A surface that mixes carboxylates with exposed aromatic and aliphatic side chains poses a double problem for a binder. Charged groups give up water only at a cost, which well-placed partners must repay, while the nonpolar groups nearby need cover of a matching shape. The target here, a bacterial DUF3047 domain-containing protein, presents such a surface to a nanobody. All structures and binding outcomes that follow come from computational prediction, and none has been measured.

Target sequence: MPRTTLSIAATAFLAALSIGSAFGQASKVVGEKAMFDDLPSPQFSGGGKDKAFKPKDWLEIETKLKISLAPEPPSKTADKITVKWYIAVKNPDKAGTYFLLTKTIDHVNVPLEEDIYCSVYLSPASIKRLTGSDKGGKNAVDLVGYEVLVGGEKKFEETNKNKVGWWNTSSDKISRSEVVPLLSKAETPFSNMWWDRYAEVSADKP

Starting nanobody: QVQLQESGGGLVQAGGSLRLSCAASGNTKSFRKMGWYRQAPGKEREFVAAIRKDGDTHYADSVKGRFTISRDNAKNTVYLQMNSLKPEDTAVYYCASGGGAYWGQGTQVTVSS

Folding the sequences together gives this model.
């Protein structure tokens, strides 16, 4: 039977819509196990003074995500995606134990329906503090986990080892620590690197 | 400790093609991400193309569909195939490691109209 009220309902701005129906966006996140490796510092500095270039190794931890929104906005971007990082690094003072390092990074203008990278970093100085050496920082890392939030809701999580959510479990082996900071890409010399396949980090306003 | 050497630049007429090569030596961990940049006279150095060890590629919008980056991991060599060249593509082309730690000396590409 044709509903003669359908055109009126459309004119009444969705009077036919269900109560409690979300008029917002459904979201989906697909991601990979994070990878990590040493990344030499860029040959890039301001100032124009002649100094010998001696790159130091950073630790880069990264993952590749693909994000979908339905309905897709005209911009073809997600306004904000949050990635929470959980990195277990070896405790140099107590063998068999680990520091849990955490960082929450907000990303803006994230392209939809295509692969985009998100990353987090340890500086060479932080690696030296953890290991006694500014070399081989990747060897200090044991577990890498992350969560992805869209609209404040967790949509994806992954880990390189163990079961997802190990970062929430109390353990005598893993202690939350701020012994060294995890850094966003914006907080590193890689912030302005030419790789446009990384999700834009939200600007900090001091 | 890491050396990057470009080759294959030269003079070409508009609509022509060139293939650039970048041979890398030294610590191969630095070559997980490799790319090409260019700098025209009076302009800032700009991104052209990048490739990861697993073959994933990225291009600047200005070269998409005309340029193809590729790599031979056994030779530690990265290539840039440049087709349908325009006078606006005239620049010194630089090979770079990911993160920008190591750069070649550059090779001149000149596209005449």
């Amino acid at each position: 039977m044709p509903r003669t009220t359908l055109s009126i309902a459309a004119t009444a701005f969705l009077a036919a819509l269900s109560i409690g129906s979300a008029f917002g966006q459904a979201s989906k996140v697909v991601g990979e196990k994070a990878m990590f490796d040493d990344l030499p510092s860029p040959q890039f500095s301001g100032g124009g003074k002649d100094k010998a270039f001696k790159p130091k190794d950073w630790l880069e931890i990264e993952t590749k995500l693909k994000i979908s929104l339905a309905p897709e906005p005209p911009s073809k971007t997600a306004d904000k995606i949050t990635v929470k990082w959980y990195i277990a690094v070896k405790n140099p003072d107590k063998a068999g134990t680990y520091f849990l390092l955490t960082k929450t990074i907000d990303h803006v203008n994230v392209p939809l329906e295509e692969d985009i990278y998100c990353s987090v970093y340890l500086s060479p100085a932080s690696i030296k503090r953890l290991t006694g050496s500014d070399k081989g920082g990747k060897n200090a890392v044991d577990l890498v986990g992350y969560e992805v939030l869209v609209g404040g809701e967790k949509k994806f999580e992954e880990t390189n080892k163990n079961k997802v959510g190990w970062w929430n479990t109390s353990s005598d082996k893993i202690s939350r620590s701020e012994v060294v900071p995890l850094l966003s890409k914006a907080e590193t010399p890689f912030s302005n690197m030419w790789w446009d396949r990384y999700a834009e980090v939200s600007a900090d306003k001091p | 400790q890491v050396q990057l050497q470009e080759s294959g630049g030269g003079l070409v007429q508009a609509g022509g093609s060139l293939r650039l090569s970048c041979a890398a030596s030294g610590n191969t961990k630095s070559f997980r991400k490799m790319g090409w940049y260019r700098q025209a006279p009076g302009k800032e150095r700009e991104f052209v193309a990048a490739i990861r060890k697993d073959g994933d590629t990225h291009y600047a919008d200005s070269v998409k569909g005309r340029f193809t980056i590729s790599r031979d991991n056994a030779k530690n060599t990265v290539y840039l195939q440049m087709n349908s060249l325009k006078p606006e593509d005239t620049a010194v082309y630089y090979c770079a490691s990911g993160g920008g730690a190591y750069w070649g000396q550059g090779t001149q590409v000149t596209v005449s109209s």

Residues are numbered sequentially along each chain, without an antibody numbering scheme. In the starting model, the binder's Arg32, Lys33 and Arg52 face the target's strand glutamates, Glu60 and Glu62. Framework residues Tyr37 and Phe47 rest against target Trp194, and CDR3 runs past target Pro40 and Gln43. Each candidate is made from the incumbent, the best design so far, and compared with it.

The first candidate, p.Gly99Ile, is a poorer predicted binder than the starting design. Gly99 in CDR3 only grazes a nonpolar group of target residues: Leu39, Pro42, Phe190, Met193 and Trp194. Isoleucine suits them in polarity, yet the candidate has no reliable pose. Its branching close to the backbone may be awkward in this loop.

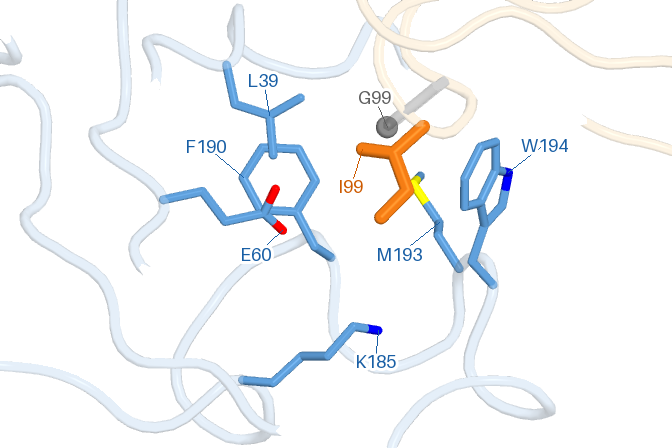
The p.Gly99Ile swap near Leu39, Phe190, Met193 and Trp194, with the old side chain gray, the new one orange and target residues blue. These views use one predicted model apiece and draw its polar contacts as dashes; the description keeps to bonds found in a majority of the models.

With p.Arg52Ile/p.Ser97Phe/p.Ala101Trp, the nanobody becomes a far poorer predicted binder. In CDR2, Arg52 forms a salt bridge with target Glu62 and hydrogen bonds to Tyr117 and Tyr198, which isoleucine cannot do. The other swaps add large rings to CDR3, where Ser97 brushes target Trp194 and Ala101 lies against Pro40. No dependable pose emerges, and lost charge cannot be separated from added bulk.

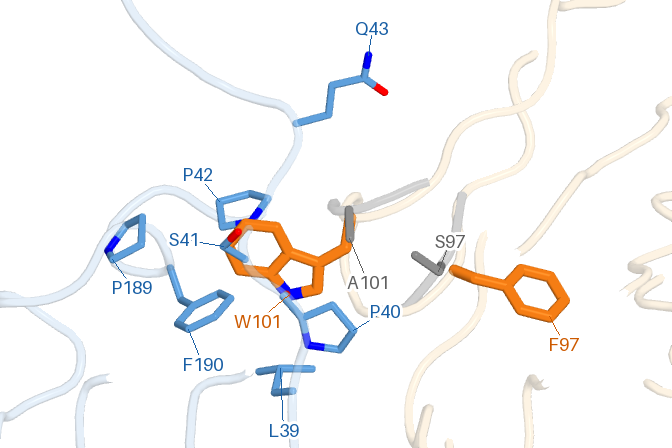
The p.Ser97Phe/p.Ala101Trp swaps, overlaid on the incumbent's pose near target Pro40, Pro42, Gln43 and Phe190.

The single swap p.Arg52Tyr also gives a far poorer predicted binder. Tyrosine could in principle pack against target Tyr117 and donate a hydrogen bond, but it brings no positive charge to Glu62. The model cannot place this candidate with confidence, suggesting that arginine's charge and reach matter here.

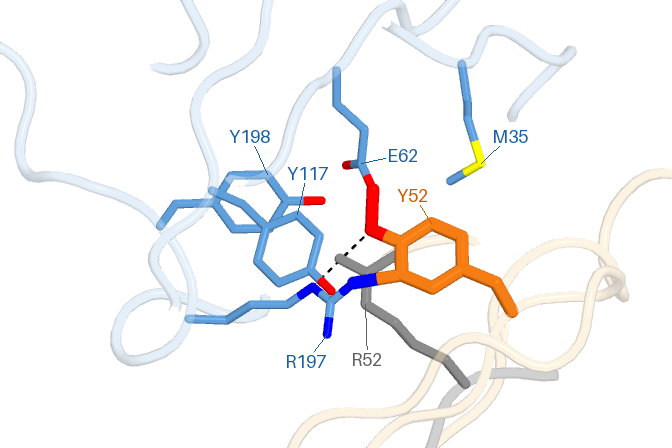
The p.Arg52Tyr swap beside target Glu62, Tyr117 and Tyr198.

Next, p.Arg32Asn/p.Lys33Ser/p.Gly100Asn proves a far poorer predicted binder. Arg32 and Lys33 in CDR1 both pair with target Glu60 and Glu62, and Lys33 also hydrogen bonds to Tyr198. Their replacements are short and neutral. Gly100, whose backbone bonds to that of target Gln43, meanwhile gains a side chain. The pose becomes uncertain, plausibly through the loss of charge, though no swap is tested alone.

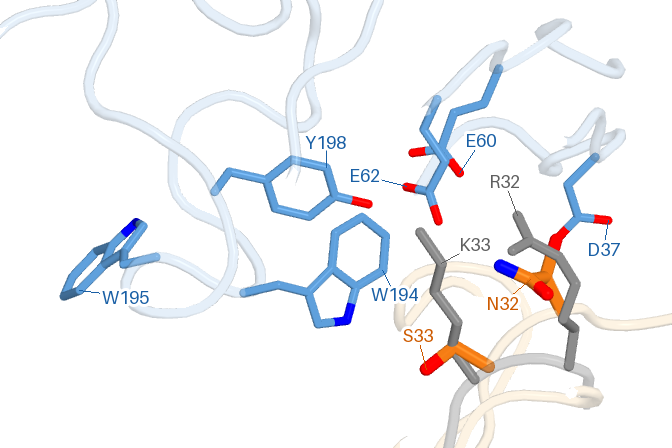
The p.Arg32Asn/p.Lys33Ser swaps near target Asp37, Glu60, Glu62 and Tyr198.

Candidate p.Lys33Leu/p.Tyr59Phe/p.Gly100Ser is a far poorer predicted binder than the incumbent. Leucine offers only hydrocarbon where Lys33 meets the target glutamates. Tyr59 in CDR2, which has only a glancing contact with target Asp196, loses its hydroxyl, and serine may restrict the backbone that Gly100 presents to Gln43. Without a trustworthy pose, these remain possible explanations only.

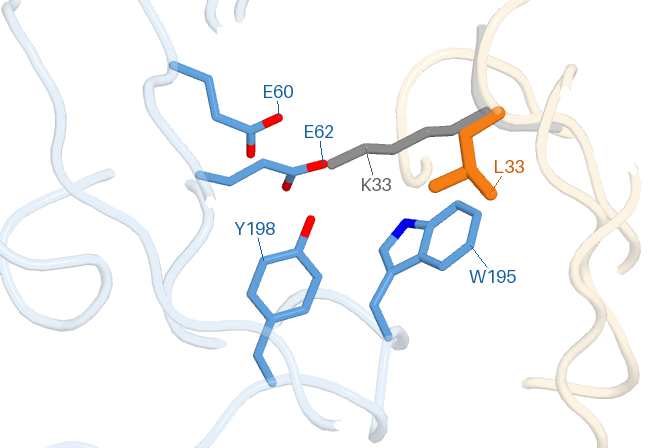
The p.Lys33Leu swap, overlaid on the incumbent's pose near target Glu60, Glu62 and Tyr198.

A far poorer predicted binder results from p.Lys33Leu/p.Gly99Leu/p.Gly100Arg, too. The charge facing target Glu60 and Glu62 is again removed from position 33, and adjacent CDR3 glycines become bulky residues. No arrangement is modelled convincingly, so leucine's own fit near target Leu39 and Phe190 cannot be judged.

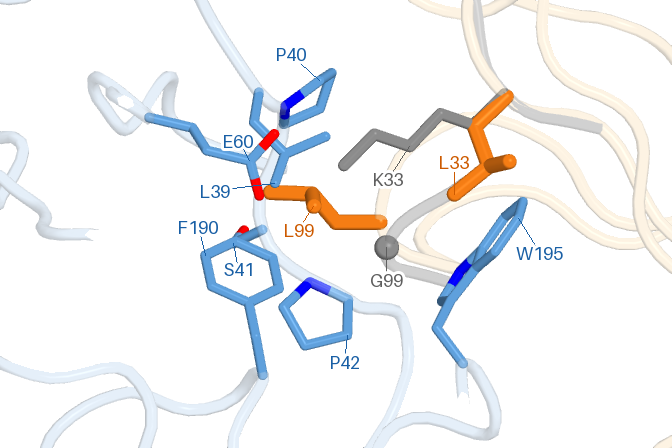
The p.Lys33Leu/p.Gly99Leu swaps, overlaid on the incumbent's pose near target Leu39, Glu60 and Phe190.

The swap p.Asp56Glu makes a poorer predicted binder. Asp56 in CDR2 accepts a hydrogen bond from target Tyr117. Glutamate keeps the charge but carries it one methylene farther out, and the pose is no longer secure. This contact therefore seems sensitive to side-chain length.

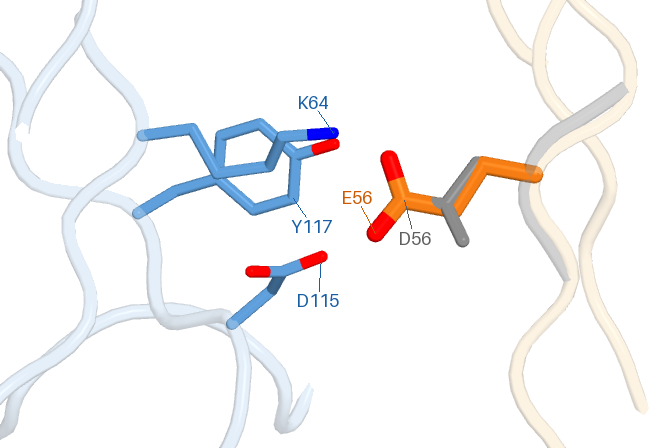
The p.Asp56Glu swap, overlaid on the incumbent's pose near target Lys64, Asp115 and Tyr117.

For p.Lys29Gln/p.Ser97Tyr/p.Ala101Asn, the result is a far poorer predicted binder. Lys29 in CDR1 has no consistent target partner to lose. In CDR3, a large ring replaces Ser97 near target Trp194, and a polar amide replaces the methyl group resting on Pro40. Either might disturb the loop, but the model offers no firm pose to examine.

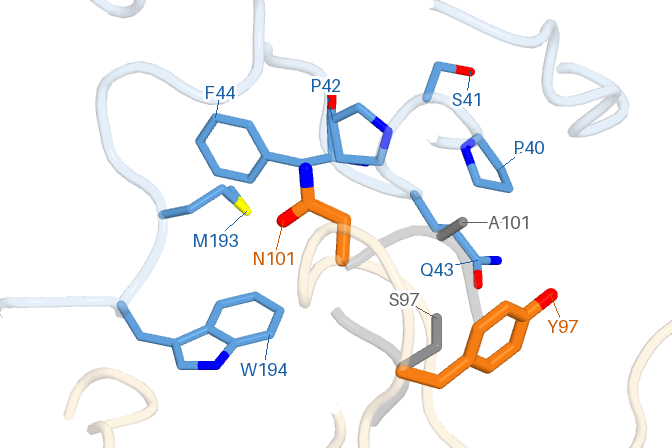
The p.Ser97Tyr/p.Ala101Asn swaps, overlaid on the incumbent's pose near target Pro40, Gln43 and Trp194.

Candidate p.Ser30Tyr is a far better predicted binder and becomes the incumbent. Ser30 in CDR1 hardly reaches target Pro40, whereas tyrosine packs against it and hydrogen bonds to Asp57. Aromatic rings pair well with proline, and the hydroxyl can serve a carboxylate at the same time, which probably explains the gain. The neighboring binder residue Lys29 also acquires a salt bridge to target Asp38.

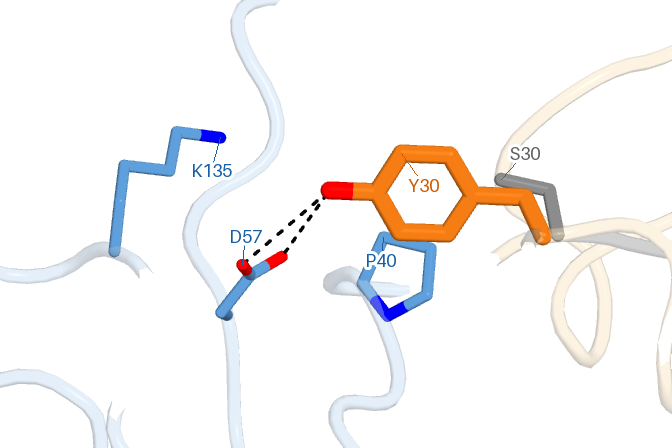
The p.Ser30Tyr swap with target Pro40, Asp57 and Lys135.

Built on this new incumbent, p.Gly35Ser/p.Gly98Asp/p.Gly100Ser is a far poorer predicted binder. Gly35 lies just within reach of target Trp194, Gly98 skirts Leu39 and Pro40, and Gly100 makes the backbone bond to Gln43. The candidate has no well-defined pose. A carboxylate beside nonpolar residues could be costly, as could the loss of glycine's conformational freedom.

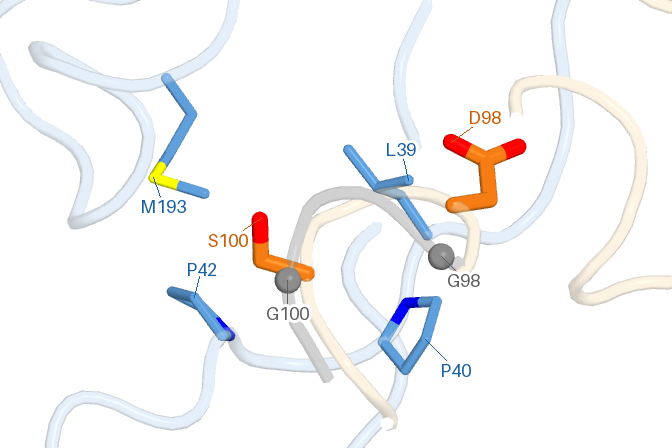
The p.Gly98Asp/p.Gly100Ser swaps, overlaid on the incumbent's pose near target Leu39, Pro40, Pro42 and Met193.

On its own, p.His58Lys yields a far poorer predicted binder. His58 in CDR2 hydrogen bonds to target Asp196 and packs against Asp196 and Arg197. Lysine keeps that packing and extends it to Tyr117, while binder Phe47 gains contact with target Trp195. However, the hydrogen bond disappears and no salt bridge replaces it, so the new charge may be poorly compensated in this pose.

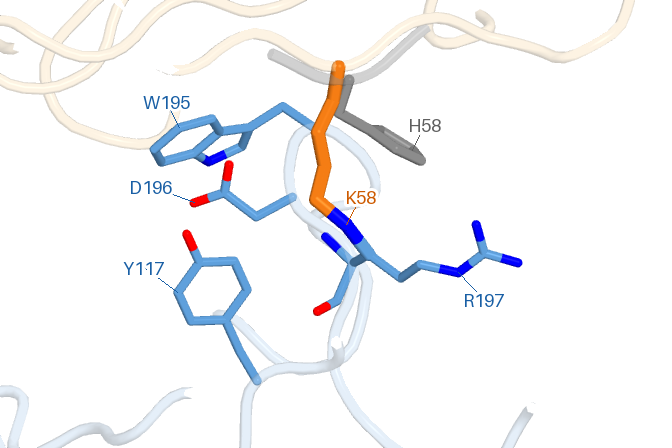
The p.His58Lys swap among target Tyr117, Trp195, Asp196 and Arg197.

The candidate carrying p.Lys53Trp is a poorer predicted binder. Lys53 in CDR2 has no lasting target contact, and tryptophan finds one on Met35. Elsewhere, though, binder Arg32 loses its salt bridges to Glu60 and Glu62, and Arg52 loses its hydrogen bond to Tyr198. The new packing apparently fails to make up for these losses.

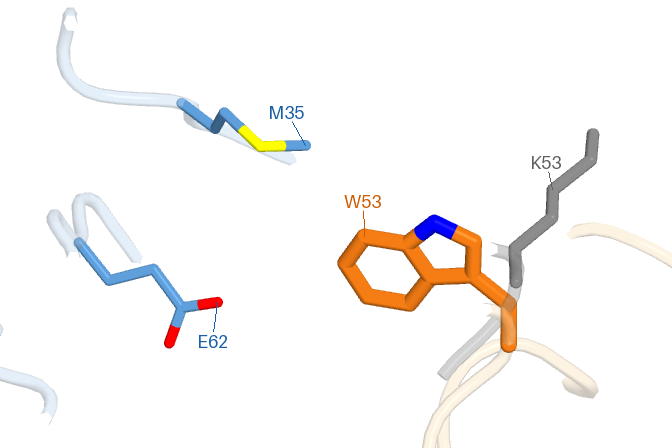
The p.Lys53Trp swap beside target Met35 and Glu62.

Combining p.Lys33Arg/p.Lys53Trp/p.Gly99Phe produces a better predicted binder, and all three swaps enter the incumbent. Arg33 preserves lysine's contacts with target Glu60, Glu62 and Tyr198, and Trp53 again covers Met35. Phe99 packs against Leu39, Phe190, Met193 and Trp194, which glycine only skimmed. Binder Arg52 and His58 also gain packing on Trp194, although Arg32 loses its glutamate bridges and Asp56 loses one to target Lys64.

Since p.Lys53Trp alone is unfavorable, the gain presumably needs one or both of its companions. Phe99 is an attractive explanation, as a flat ring may fit where isoleucine does not, but its contribution is not isolated.

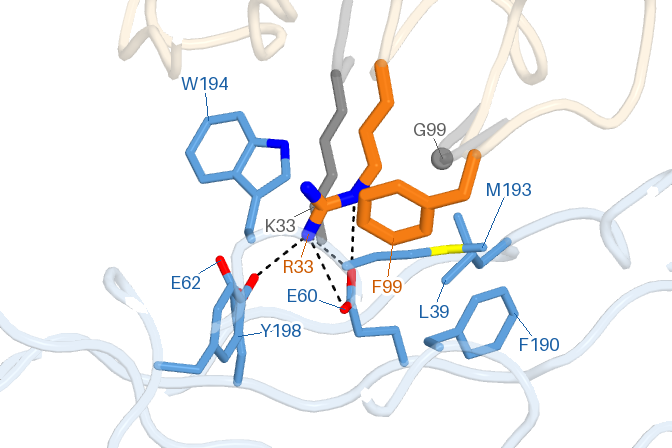
The p.Lys33Arg/p.Gly99Phe swaps with target Glu60, Glu62, Leu39, Phe190 and Trp194.

A better predicted binder comes from p.Lys29Ser/p.His58Lys/p.Gly98Ala, which takes over as incumbent. Position 29 trades salt bridges with target Asp38 and Asp57 for hydrogen bonds to Asp37 and Lys138. Ala98 sets a methyl group against Pro40, where glycine had no stable contact. Binder Tyr102 joins it on Pro40, and Arg32 regains Glu60.

Lys58 now packs on target Trp194 and forms the salt bridge to Asp196 that it lacked as a lone swap. Its value may thus depend on the surrounding residues, or the other swaps may simply outweigh its cost.

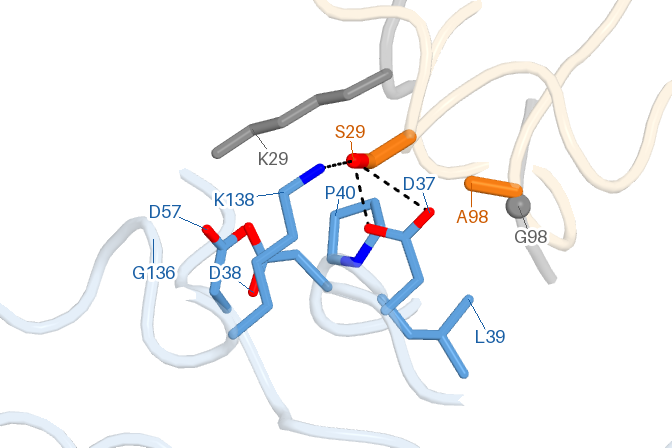
The p.Lys29Ser/p.Gly98Ala swaps near target Asp37, Asp38, Pro40 and Lys138.

Applied to this incumbent, p.Arg52Tyr gives a far poorer predicted binder. Arg52 here pairs with target Glu62, hydrogen bonds to Tyr198 and packs against Tyr117 and Trp194. Tyrosine again leaves the pose unresolved, so the added contacts elsewhere do not seem to relieve the need for arginine.

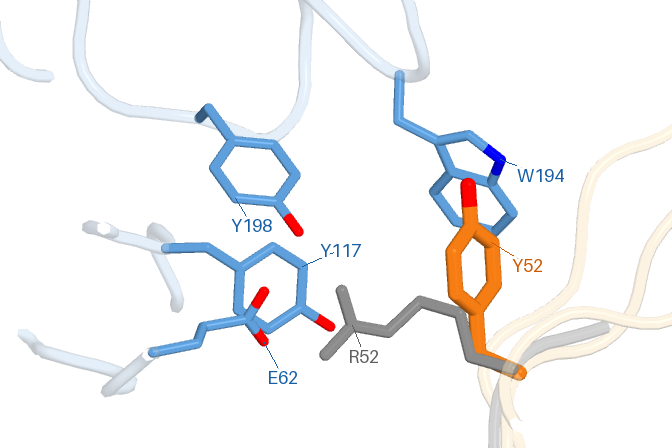
The p.Arg52Tyr swap, overlaid on the incumbent's pose near target Glu62, Tyr117, Trp194 and Tyr198.

Candidate p.Arg33Met/p.Arg52Trp/p.Asp56Gly emerges as a far poorer predicted binder. It strips positive charge from opposite target Glu60 and Glu62. It also deletes the Asp56 side chain, which by now bonds to Tyr117, lies against Trp194 and pairs with Arg197. Methionine and tryptophan cannot reproduce the ionic contacts, and no credible pose is found.

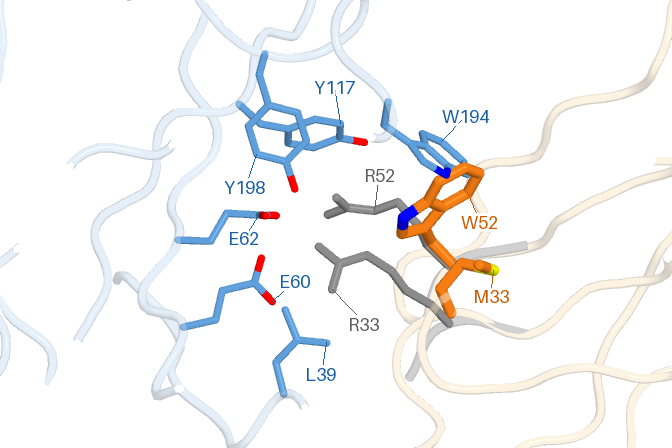
The p.Arg33Met/p.Arg52Trp swaps, overlaid on the incumbent's pose near target Glu60, Glu62, Tyr117 and Tyr198.

With p.Tyr30His/p.Arg52Leu/p.Phe99Tyr, the outcome is a far poorer predicted binder. His30 keeps the Pro40 packing and the Asp57 hydrogen bond, and Tyr99 touches the same target residues as phenylalanine. Leu52 packs on Trp194 and Arg197 but abandons Glu62 and Tyr198. Binder Arg32 shifts from Asp37 and Glu60 to Glu62, and Asp56 loses its bond to Tyr117. Losing Arg52 is the likeliest cause, given the other candidates at that position, though the accompanying swaps may contribute.

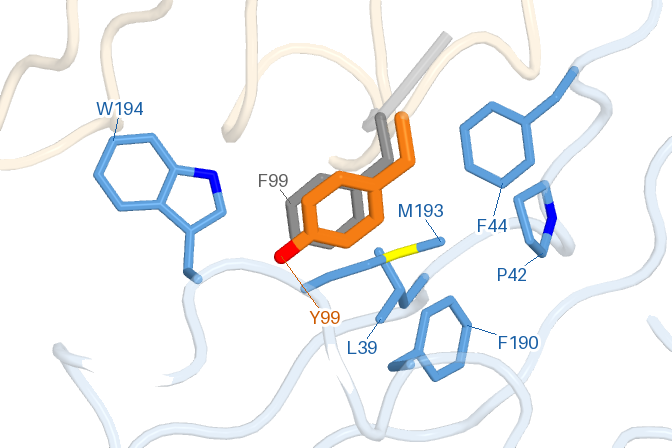
The p.Phe99Tyr swap among target Leu39, Phe190, Met193 and Trp194.

The best design overall is therefore p.Lys29Ser/p.Ser30Tyr/p.Lys33Arg/p.Lys53Trp/p.His58Lys/p.Gly98Ala/p.Gly99Phe. It is a far better predicted binder than the starting nanobody, and its interface is modelled with confidence.

Final nanobody: QVQLQESGGGLVQAGGSLRLSCAASGNTSYFRRMGWYRQAPGKEREFVAAIRWDGDTKYADSVKGRFTISRDNAKNTVYLQMNSLKPEDTAVYYCASAFGAYWGQGTQVTVSS

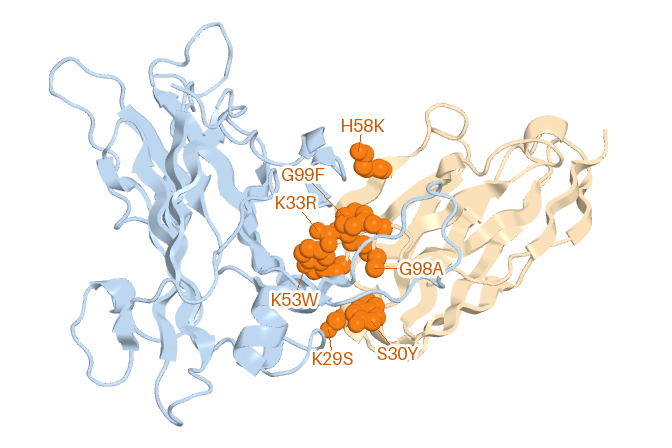
The final complex, with the target pale blue, the binder pale orange and side chains that differ from the start shown as orange spheres.

The predictions favor long, positively charged side chains opposite the target's Glu60 and Glu62. The evidence is strongest for binder Arg52. Lysine or arginine serves at position 33, with Arg32 alongside, although the partners of Arg32 vary between models. Nearby, aspartate is preferred to glutamate at position 56, facing target Tyr117.

Around this charged core, the predictions favor fitted packing. Tyrosine at binder position 30, spanning target Pro40 and Asp57, is the one swap that helps by itself. Phe99 against target Leu39, Phe190, Met193 and Trp194, Ala98 against Pro40, and Ser29 near Asp37 and Lys138 have support only in combination. Trp53 and Lys58 call for more caution, since each lowers predicted binding when introduced alone.

The changes to avoid are neutral residues at position 52 and isoleucine at 99. Neutralizing position 33, placing rings at 97, enlarging Ala101 and replacing Gly100 also look unfavorable, although these appear only alongside other swaps. On this target, the predictions favor adding nonpolar contact while keeping the glutamates paired.